User: What is the target, and where does the binder sit?

Advisor: The target is the pilus assembly protein PilM from Acetobacteraceae, possibly just one domain of it. The binder, an antibody Fv, is modelled against a helical surface rich in phenylalanine and methionine, plus the neighbouring N-terminal strand and loops. All structures and outcomes here are computed, not measured in an assay.

User: Here is the target: MEYSKKINFQPVKVNSKTVSSITVTLPTAVQFAKFVEAGKNKSDMDAMFELVSECSGETPLTIKNLWFFVVQDAFSFLTQAPGTSSEKATKTSSETGES

And the starting design: VH: QVQLVQSGAEVKKPGSSVKVSCKASGGSLRYQQVGWVRQAPGQGLEWVGSVMMMFSLANYARKFQGRVTITADKSSNIAYMELTSLRFEDTAVYYCAREVQPFTFQQQQQSGSTMDVWGQGTTVTVSS VL: QSALTQPPSASGSPGQSVTISCTGTYNDVDRYNSVSWYQQHAGKVPKLMIFEDSKRPSGVPDRFSGSKSGNTASLTVSGLQAEDEADYYCSSYISETLTLVFGGGTKLTVL

Predicted structure:
């Protein structure tokens, strides 16, 4: 899948299911807008869990039970700044316009 | 393009503390990480630690654990690094840098963080 | 934890190619931990040259290339020019500990 990242990790068990990888895809504009709005009325941590959940197709329960480095790695990928890319045509999800 | 501007040079005595600031202009660091790297005179680059700006959550190199505190003020676009109990060997240039995970058209399978924008450096001199 | 090992120096004549190695332990340099390369001219700030083992940022000449095999990453500078004389550092990100590590640096001299 284009504009995605597969993250592998030592397995964790969630509701009798074993999870050893997740795949995140860059957020759509609507998904990112939802994330920004969630930060206004939820904790930043909960907003992050929801963004990772939306962009991975995993339930929030699954995301909350992953190793934290996995969630952090996923979030860092999902919130990439514009202007850092290879020479090939590369799209990023922009941060909302704070300088 | 984002620019990182650091606070000015400092001269400190052994046993004291120093706090260096790193302010971004031309763009926001709110959702990104800022890393701190030092370079002693004539020596190589050494990672000190990094902070997730949004949460002010930091990770430190083991060598500095217990003496360094890295924080963030995401609303002002400033990261801080404070190093305590200074020693002569802490004399160095301290850089901040923006950490990013670039993406491509192909699915990424490597975890990575790279420093694409660097501050000008802050010279910290520890002397009696 | 092991440091990334680079040769302390490397040299070549204008127009030649030079390869700088960066060797770590299994967990420092492997297929799941990306390697970056930085160039630092004397008295200047470091500049990112290679990320994710082999990719170039915009504005970095294509004569700079990177690769990784096993526990060793390599930076190759082809068509050496005088301005390539600088210190070069590799770095690796260790995701399980959320830490970065730098190699000791290689001073590249253009003869």
């Amino acid at each position: 899948m284009e504009y995605s990242k597969k993250i592998n990790f030592q397995p964790v068990k969630v509701n009798s299911k074993t999870v050893s990888s997740i795949t995140v895809t860059l957020p759509t504009a609507v998904q990112f807008a939802k994330f920004v709005e969630a930060g206004k009325n939820k904790s930043d941590m909960d907003a992050m869990f929801e963004l990772v959940s939306e962009c991975s197709g995993e339930t929030p329960l699954t995301i909350k039970n992953l190793w934290f480095f996995v969630v952090q790695d996923a979030f860092s990928f999902l919130t990439q700044a514009p202007g850092t890319s290879s020479e090939k045509a590369t799209k990023t999800s922009s941060e909302t316009g704070e300088s | 393009q984002v620019q990182l501007v650091q606070s000015g040079a400092e001269v400190k005595k052994p046993g004291s503390s120093v706090k260096v600031s790193c302010k971004a202009s031309g763009g926001s660091l709110r959702y990104q990480q800022v890393g701190w790297v030092r370079q002693a005179p004539g020596q190589g680059l050494e990672w000190v630690g990094s902070v997730m700006m949004m949460f002010s959550l930091a990770n430190y190199a083991r060598k500095f654990q217990g003496r360094v505190t890295i924080t963030a003020d995401k609303s002002s676009n400033i990261a801080y690094m404070e190093l305590t109990s200074l020693r002569f060997e802490d004399t160095a240039v301290y850089y901040c840098a923006r950490e990013v995970q670039p993406f491509t058209f192909q699915q990424q399978q490597q975890s990575g963080s790279t420093m694409d924008v660097w501050g000008q450096g802050t010279t910290v001199t520890v002397s009696s | 934890q092991s440091a990334l090992t680079q040769p302390p120096s490397a040299s070549g004549s204008p127009g030649q190619s030079v390869t700088i190695s960066c060797t770590g332990t299994y967990n420092d340099v492997d297929r799941y931990n990306s390697v970056s390369w930085y160039q630092q001219h004397a008295g200047k700030v470091p500049k990112l040259m290679i990320f994710e083992d082999s990719k170039r940022p915009s504005g970095v000449p294509d004569r700079f290339s990177g690769s990784k095999s096993g526990n060793t990453a390599s930076l190759t500078v082809s068509g050496l020019q005088a301005e390539d004389e600088a210190d070069y550092y590799c770095s690796s990100y260790i995701s399980e500990t959320l830490t970065l590590v730098f190699g000791g640096g290689t001073k590249l001299t253009v003869l």

Numbering runs sequentially along each chain. Characterise the binding outcome of heavy Q108P with light S95L.

Advisor: Predicted binding improves, and both substitutions carry forward. In CDR-L3, light S95 only grazes target F69, whereas the larger leucine packs against F69 and D73. In CDR-H3, proline gives up heavy Q108's backbone hydrogen bonds to target S4 and K6 and its contact with K5. Covering the aromatic ring may outweigh that loss, but the pose shifts and neither substitution is tested alone.

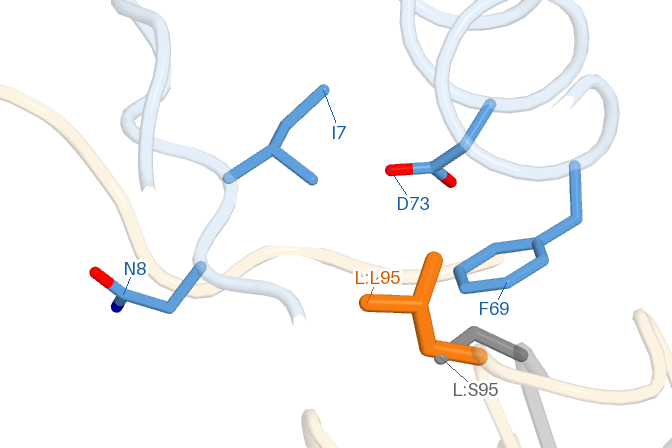
Light S95L is shown with the old side chain gray, the new one orange, and target I7, N8, F69 and D73 blue. In every panel, a dashed line is a polar contact in that particular model; only those that persist from model to model count as bonds in the text.

User: Would heavy Y31S with light E96G help or hurt the interaction?

Advisor: Hurt, badly, in the prediction. In the best design so far, heavy Y31 of CDR-H1 lies against target F32, F35 and T79, while light E96 rests on target F69. The variant cannot be placed reliably, plausibly because both smaller residues remove packing surface.

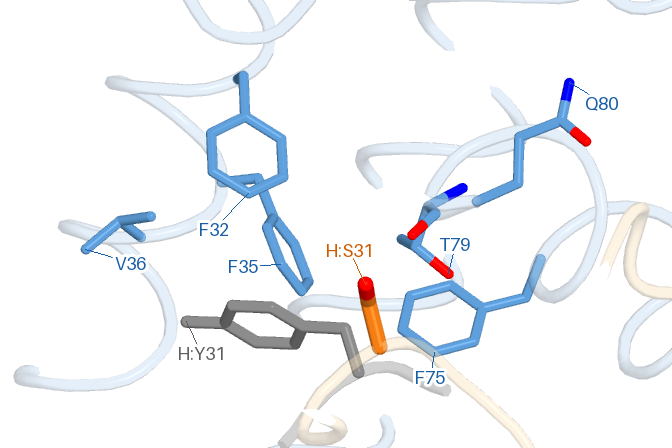
Heavy Y31S is laid onto the earlier pose near target F32, F35 and T79.

User: Does heavy F55L reduce binding?

Advisor: No, it increases predicted binding and is kept. This CDR-H2 leucine meets target D44, M45 and M48, just as phenylalanine does. Elsewhere, heavy Q32 and Q107 gain hydrogen bonds to the backbone of target T79 and S4, respectively. A smaller hydrophobic side chain may let the other loops settle closer.

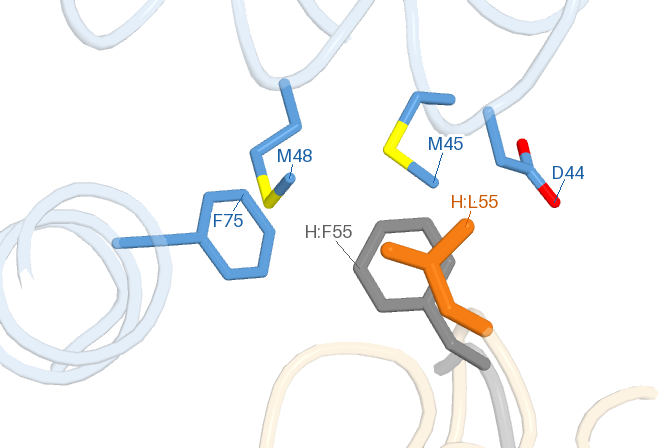
Heavy F55L is shown beside target D44, M45, M48 and F75.

User: Is binding diminished with heavy L55F and light F51L?

Advisor: Yes, predicted binding is diminished. The restored phenylalanine also reaches target F75, but the pose shifts and heavy Q32 loses its bond to target T79. Light position 51, in the framework, trades target S86 for E87. The result fits the preference for leucine at heavy 55, though the light substitution may contribute.

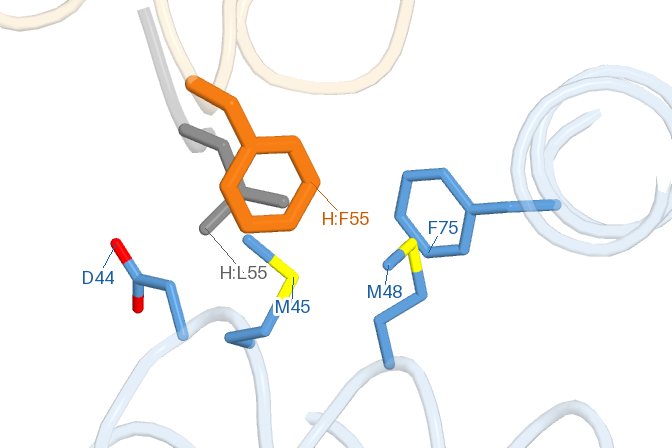
Heavy L55F is shown beside target D44, M45, M48 and F75.

User: Can I order heavy Q110D with heavy S111E without worrying about losing binding?

Advisor: No, binding is expected to drop. In CDR-H3, heavy S111 hydrogen-bonds to target D73; the glutamate instead bonds through its backbone to target K5. Heavy 110 only skims the target either way. Two new negative charges may sit poorly near the acidic D73.

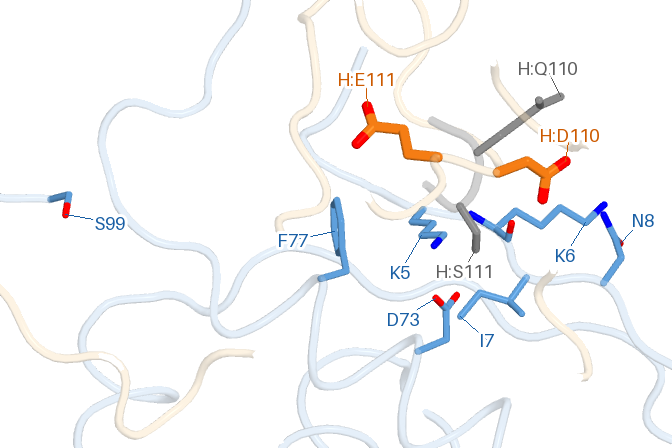
Heavy Q110D and S111E are shown with target K5, K6, I7, N8 and D73.

User: Characterise the outcome of heavy P102V with heavy Q107Y.

Advisor: Predicted binding is severely impaired. Heavy P102 rests on target T84, while valine merely brushes Q80. Tyrosine at heavy 107 stays against target E2 and S4 but loses glutamine's contact with Y3 and its hydrogen bond to the S4 backbone. Either CDR-H3 change could be responsible.

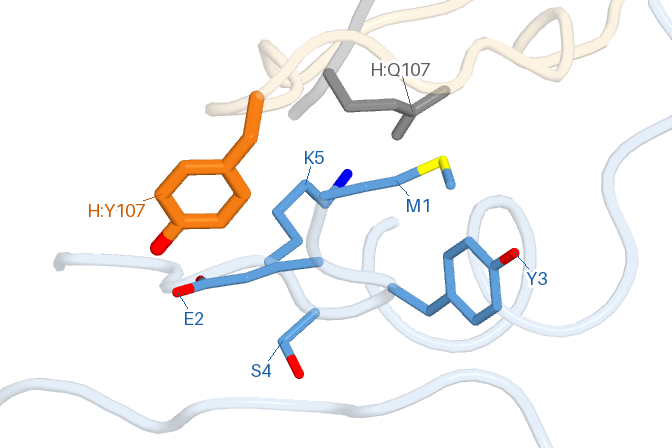
Heavy Q107Y is shown along target M1 through K5.

User: Would heavy D116I with light L95F help or hurt?

Advisor: Hurt, according to the prediction. Heavy 116, in CDR-H3, loses its faint contact with target G83 and T84. Phenylalanine at light 95 keeps target F69 and D73 and adds I7 and V70, but the pose shifts and other CDR-H3 contacts disappear. The bulkier ring may displace the binder, or losing aspartate may reshape the loop.

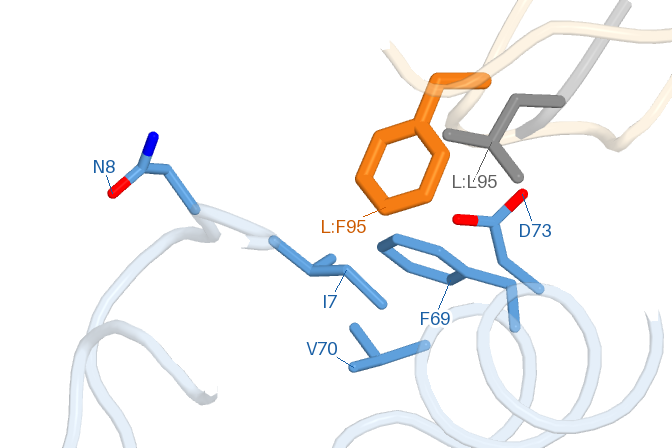
Light L95F is shown with target I7, F69, V70 and D73.

User: Does heavy P102V with light L98F reduce binding?

Advisor: Yes, predicted binding falls sharply. Beforehand, heavy P102 contacts target T84, and light L98 of CDR-L3 nestles against target F69 and Q72. No dependable pose emerges afterwards. The ring may crowd that spot, but heavy P102V appears in another poor design too, so the cause is unresolved.

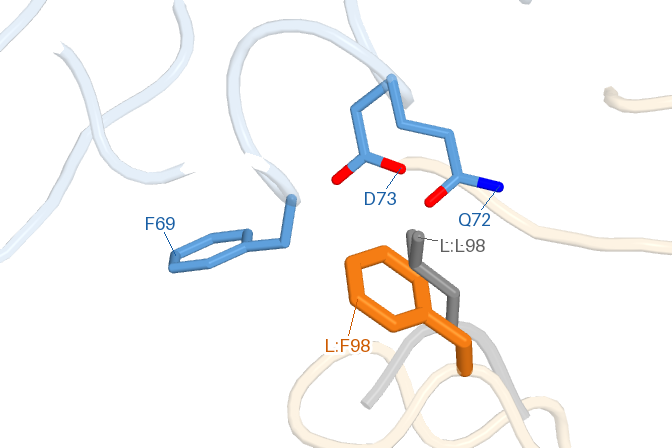
Light L98F is shown near target F69, Q72 and D73.

User: Is binding diminished with heavy Q32N and light L98D?

Advisor: Yes, modelled binding is greatly diminished, and the pose is uncertain. Heavy Q32 touches target A81 and bonds to the T79 backbone, which the shorter asparagine might not reach. Aspartate at light 98 would put a charge where leucine covers target F69, probably a poor exchange.

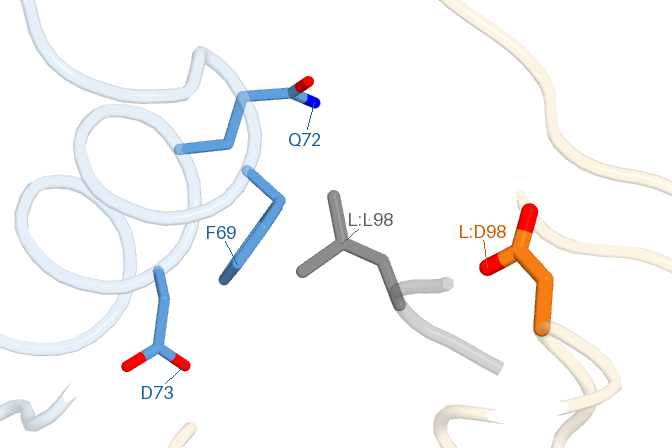
Light L98D is laid onto the earlier pose near target F69, Q72 and D73.

User: Can I order heavy M54F with heavy P102L without losing binding?

Advisor: Yes, binding is predicted to improve, and both join the best design so far. In CDR-H2, phenylalanine keeps methionine's contacts with target F35, D44 and F75, and may suit those aromatic neighbours better. Heavy 102 leaves target T84 and just grazes Q80 and A81. As the pose shifts, heavy Q33 switches its hydrogen bond from target S76 to Q72, and heavy Q32 loses its bond to target T79. Neither substitution can take sole credit.

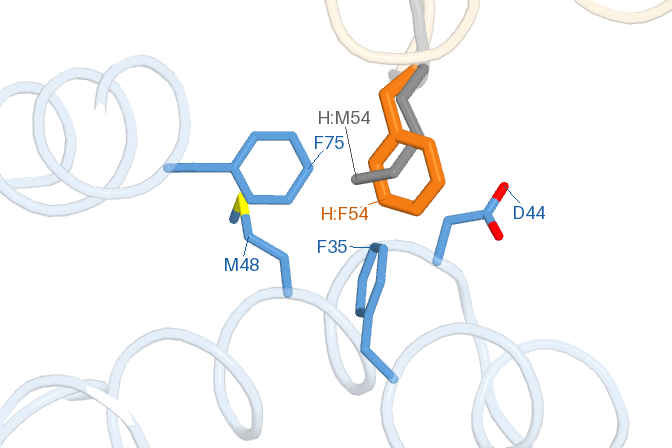
Heavy M54F is shown among target F35, D44, M48 and F75.

User: Characterise the outcome of heavy Q110G.

Advisor: Computed binding is impaired. Both residues make only glancing contact, so direct packing explains little. The pose shifts, however, and heavy F103 leaves target Y3 and L26. Glycine's flexibility may alter how CDR-H3 presents that ring.

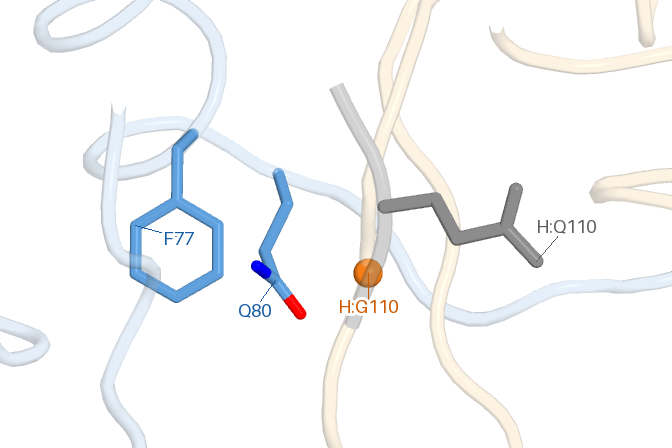
Heavy Q110G is shown near target F77 and Q80, with the old binder laid onto the new pose.

User: Would heavy Q109E with heavy Q110M help or hurt?

Advisor: Hurt, with a large predicted loss. Heavy Q109 lies against target K5 and F77, and heavy Q110 brushes K5; neither replacement holds a steady contact. Heavy Y31 also loses its backbone hydrogen bond to target T79, suggesting a disturbance that spreads beyond CDR-H3.

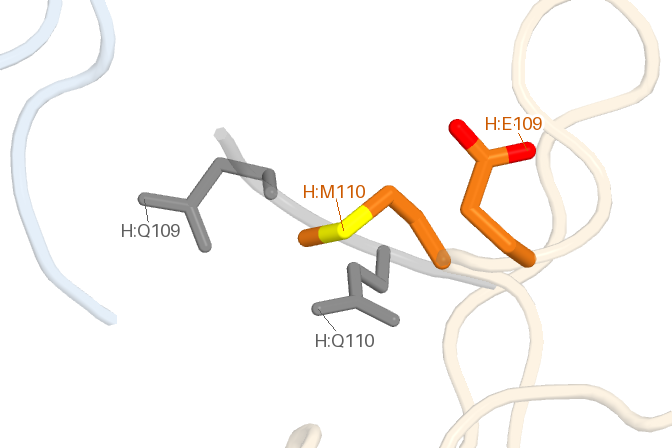
Heavy Q109E and Q110M are shown with the old binder laid onto the new pose and no target residue close enough to draw.

User: Does heavy Y31D with light R56Y reduce binding?

Advisor: Yes, it greatly reduces predicted binding, leaving no trustworthy pose. Replacing light R56 in CDR-L2 removes a positive charge near target K88, which in principle could help. But aspartate at heavy 31 would face target F32, F35 and F75 with a charge instead of a ring, the likelier cause.

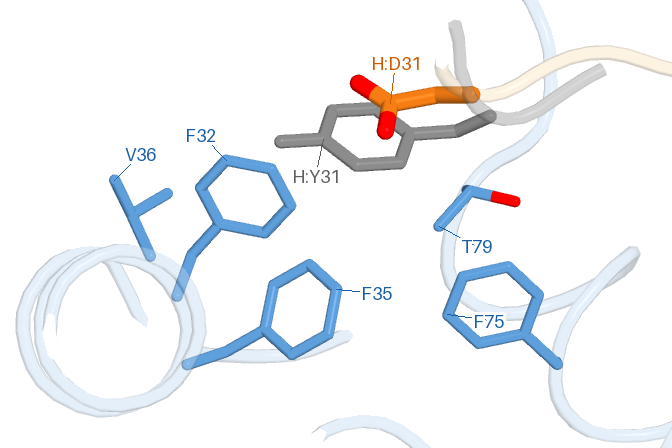
Heavy Y31D is laid onto the earlier pose near target F32, F35, F75 and T79.

User: Is binding diminished in the heavy F103I variant?

Advisor: Yes, it is predicted to weaken. Isoleucine still meets target Y3, L26 and Q80, but the backbone hydrogen bond to T84 goes, as does heavy Q101's to target A81. The flat ring may position CDR-H3 better than a branched side chain does.

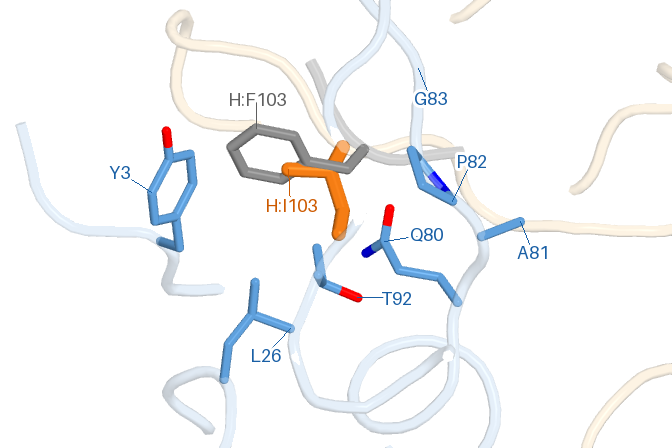
Heavy F103I is shown with target Y3, L26, Q80 and A81.

User: Can I order heavy V100I with light L95T without losing binding?

Advisor: No, expected binding drops steeply. Heavy V100 in CDR-H3 sits against target A81, which isoleucine hardly reaches in the shifted pose, and heavy Q101 loses bonds to the backbone of target D73 and A81. Threonine at light 95 retains target F69 and D73 but offers less hydrophobic surface. Either change may matter.

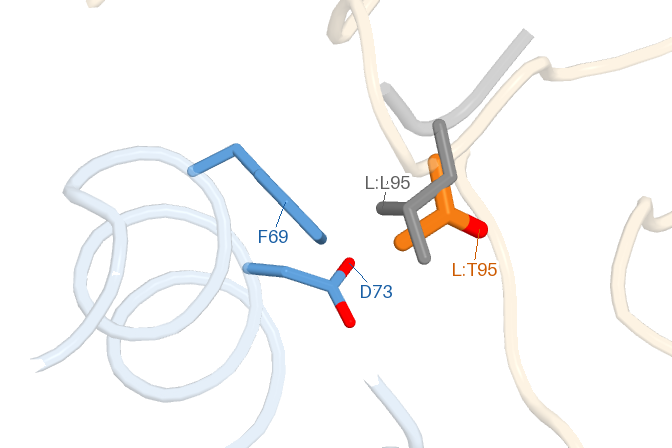
Light L95T is shown beside target F69 and D73.

User: Which design is best overall?

Advisor: The one carrying heavy M54F, F55L, P102L and Q108P with light S95L. Its predicted binding is far better than the starting design's, and its interface is modelled confidently.

Its sequence is: VH: QVQLVQSGAEVKKPGSSVKVSCKASGGSLRYQQVGWVRQAPGQGLEWVGSVMMFLSLANYARKFQGRVTITADKSSNIAYMELTSLRFEDTAVYYCAREVQLFTFQQPQQSGSTMDVWGQGTTVTVSS VL: QSALTQPPSASGSPGQSVTISCTGTYNDVDRYNSVSWYQQHAGKVPKLMIFEDSKRPSGVPDRFSGSKSGNTASLTVSGLQAEDEADYYCSSYILETLTLVFGGGTKLTVL

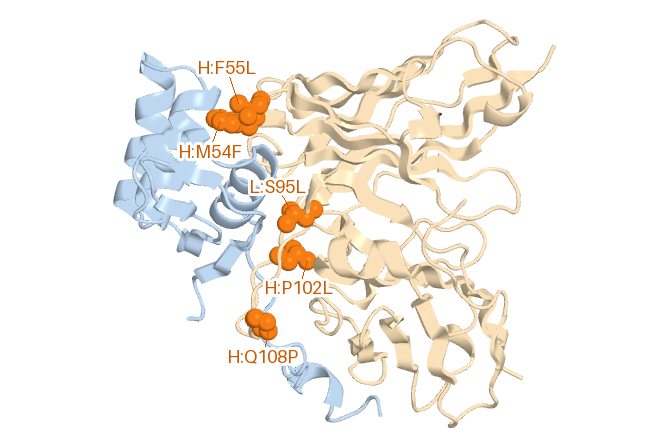
The final complex is shown with the target pale blue, the binder pale orange, and side chains that differ from the start as orange spheres.

User: What does this target want from a binder?

Advisor: The predictions favor hydrophobic cover of the right size: aromatic heavy Y31 and F54 against target F35 and F75, heavy L55 against target M45 and M48, heavy F103 against target Y3 and L26, and light L95 and L98 on target F69. Around these, neutral polar heavy Q33, Q101 and S111 hydrogen-bond to target Q72 or D73, while heavy K74 and light D62 form salt bridges with target D44 and K88.

Single substitutions argue against phenylalanine at heavy 55, isoleucine at heavy 103 and glycine at heavy 110. Less certainly, since the evidence comes from pairs, the predictions favor avoiding small or acidic residues at heavy 31, acidic residues at heavy 109 to 111, and replacements for the leucines at light 95 and 98.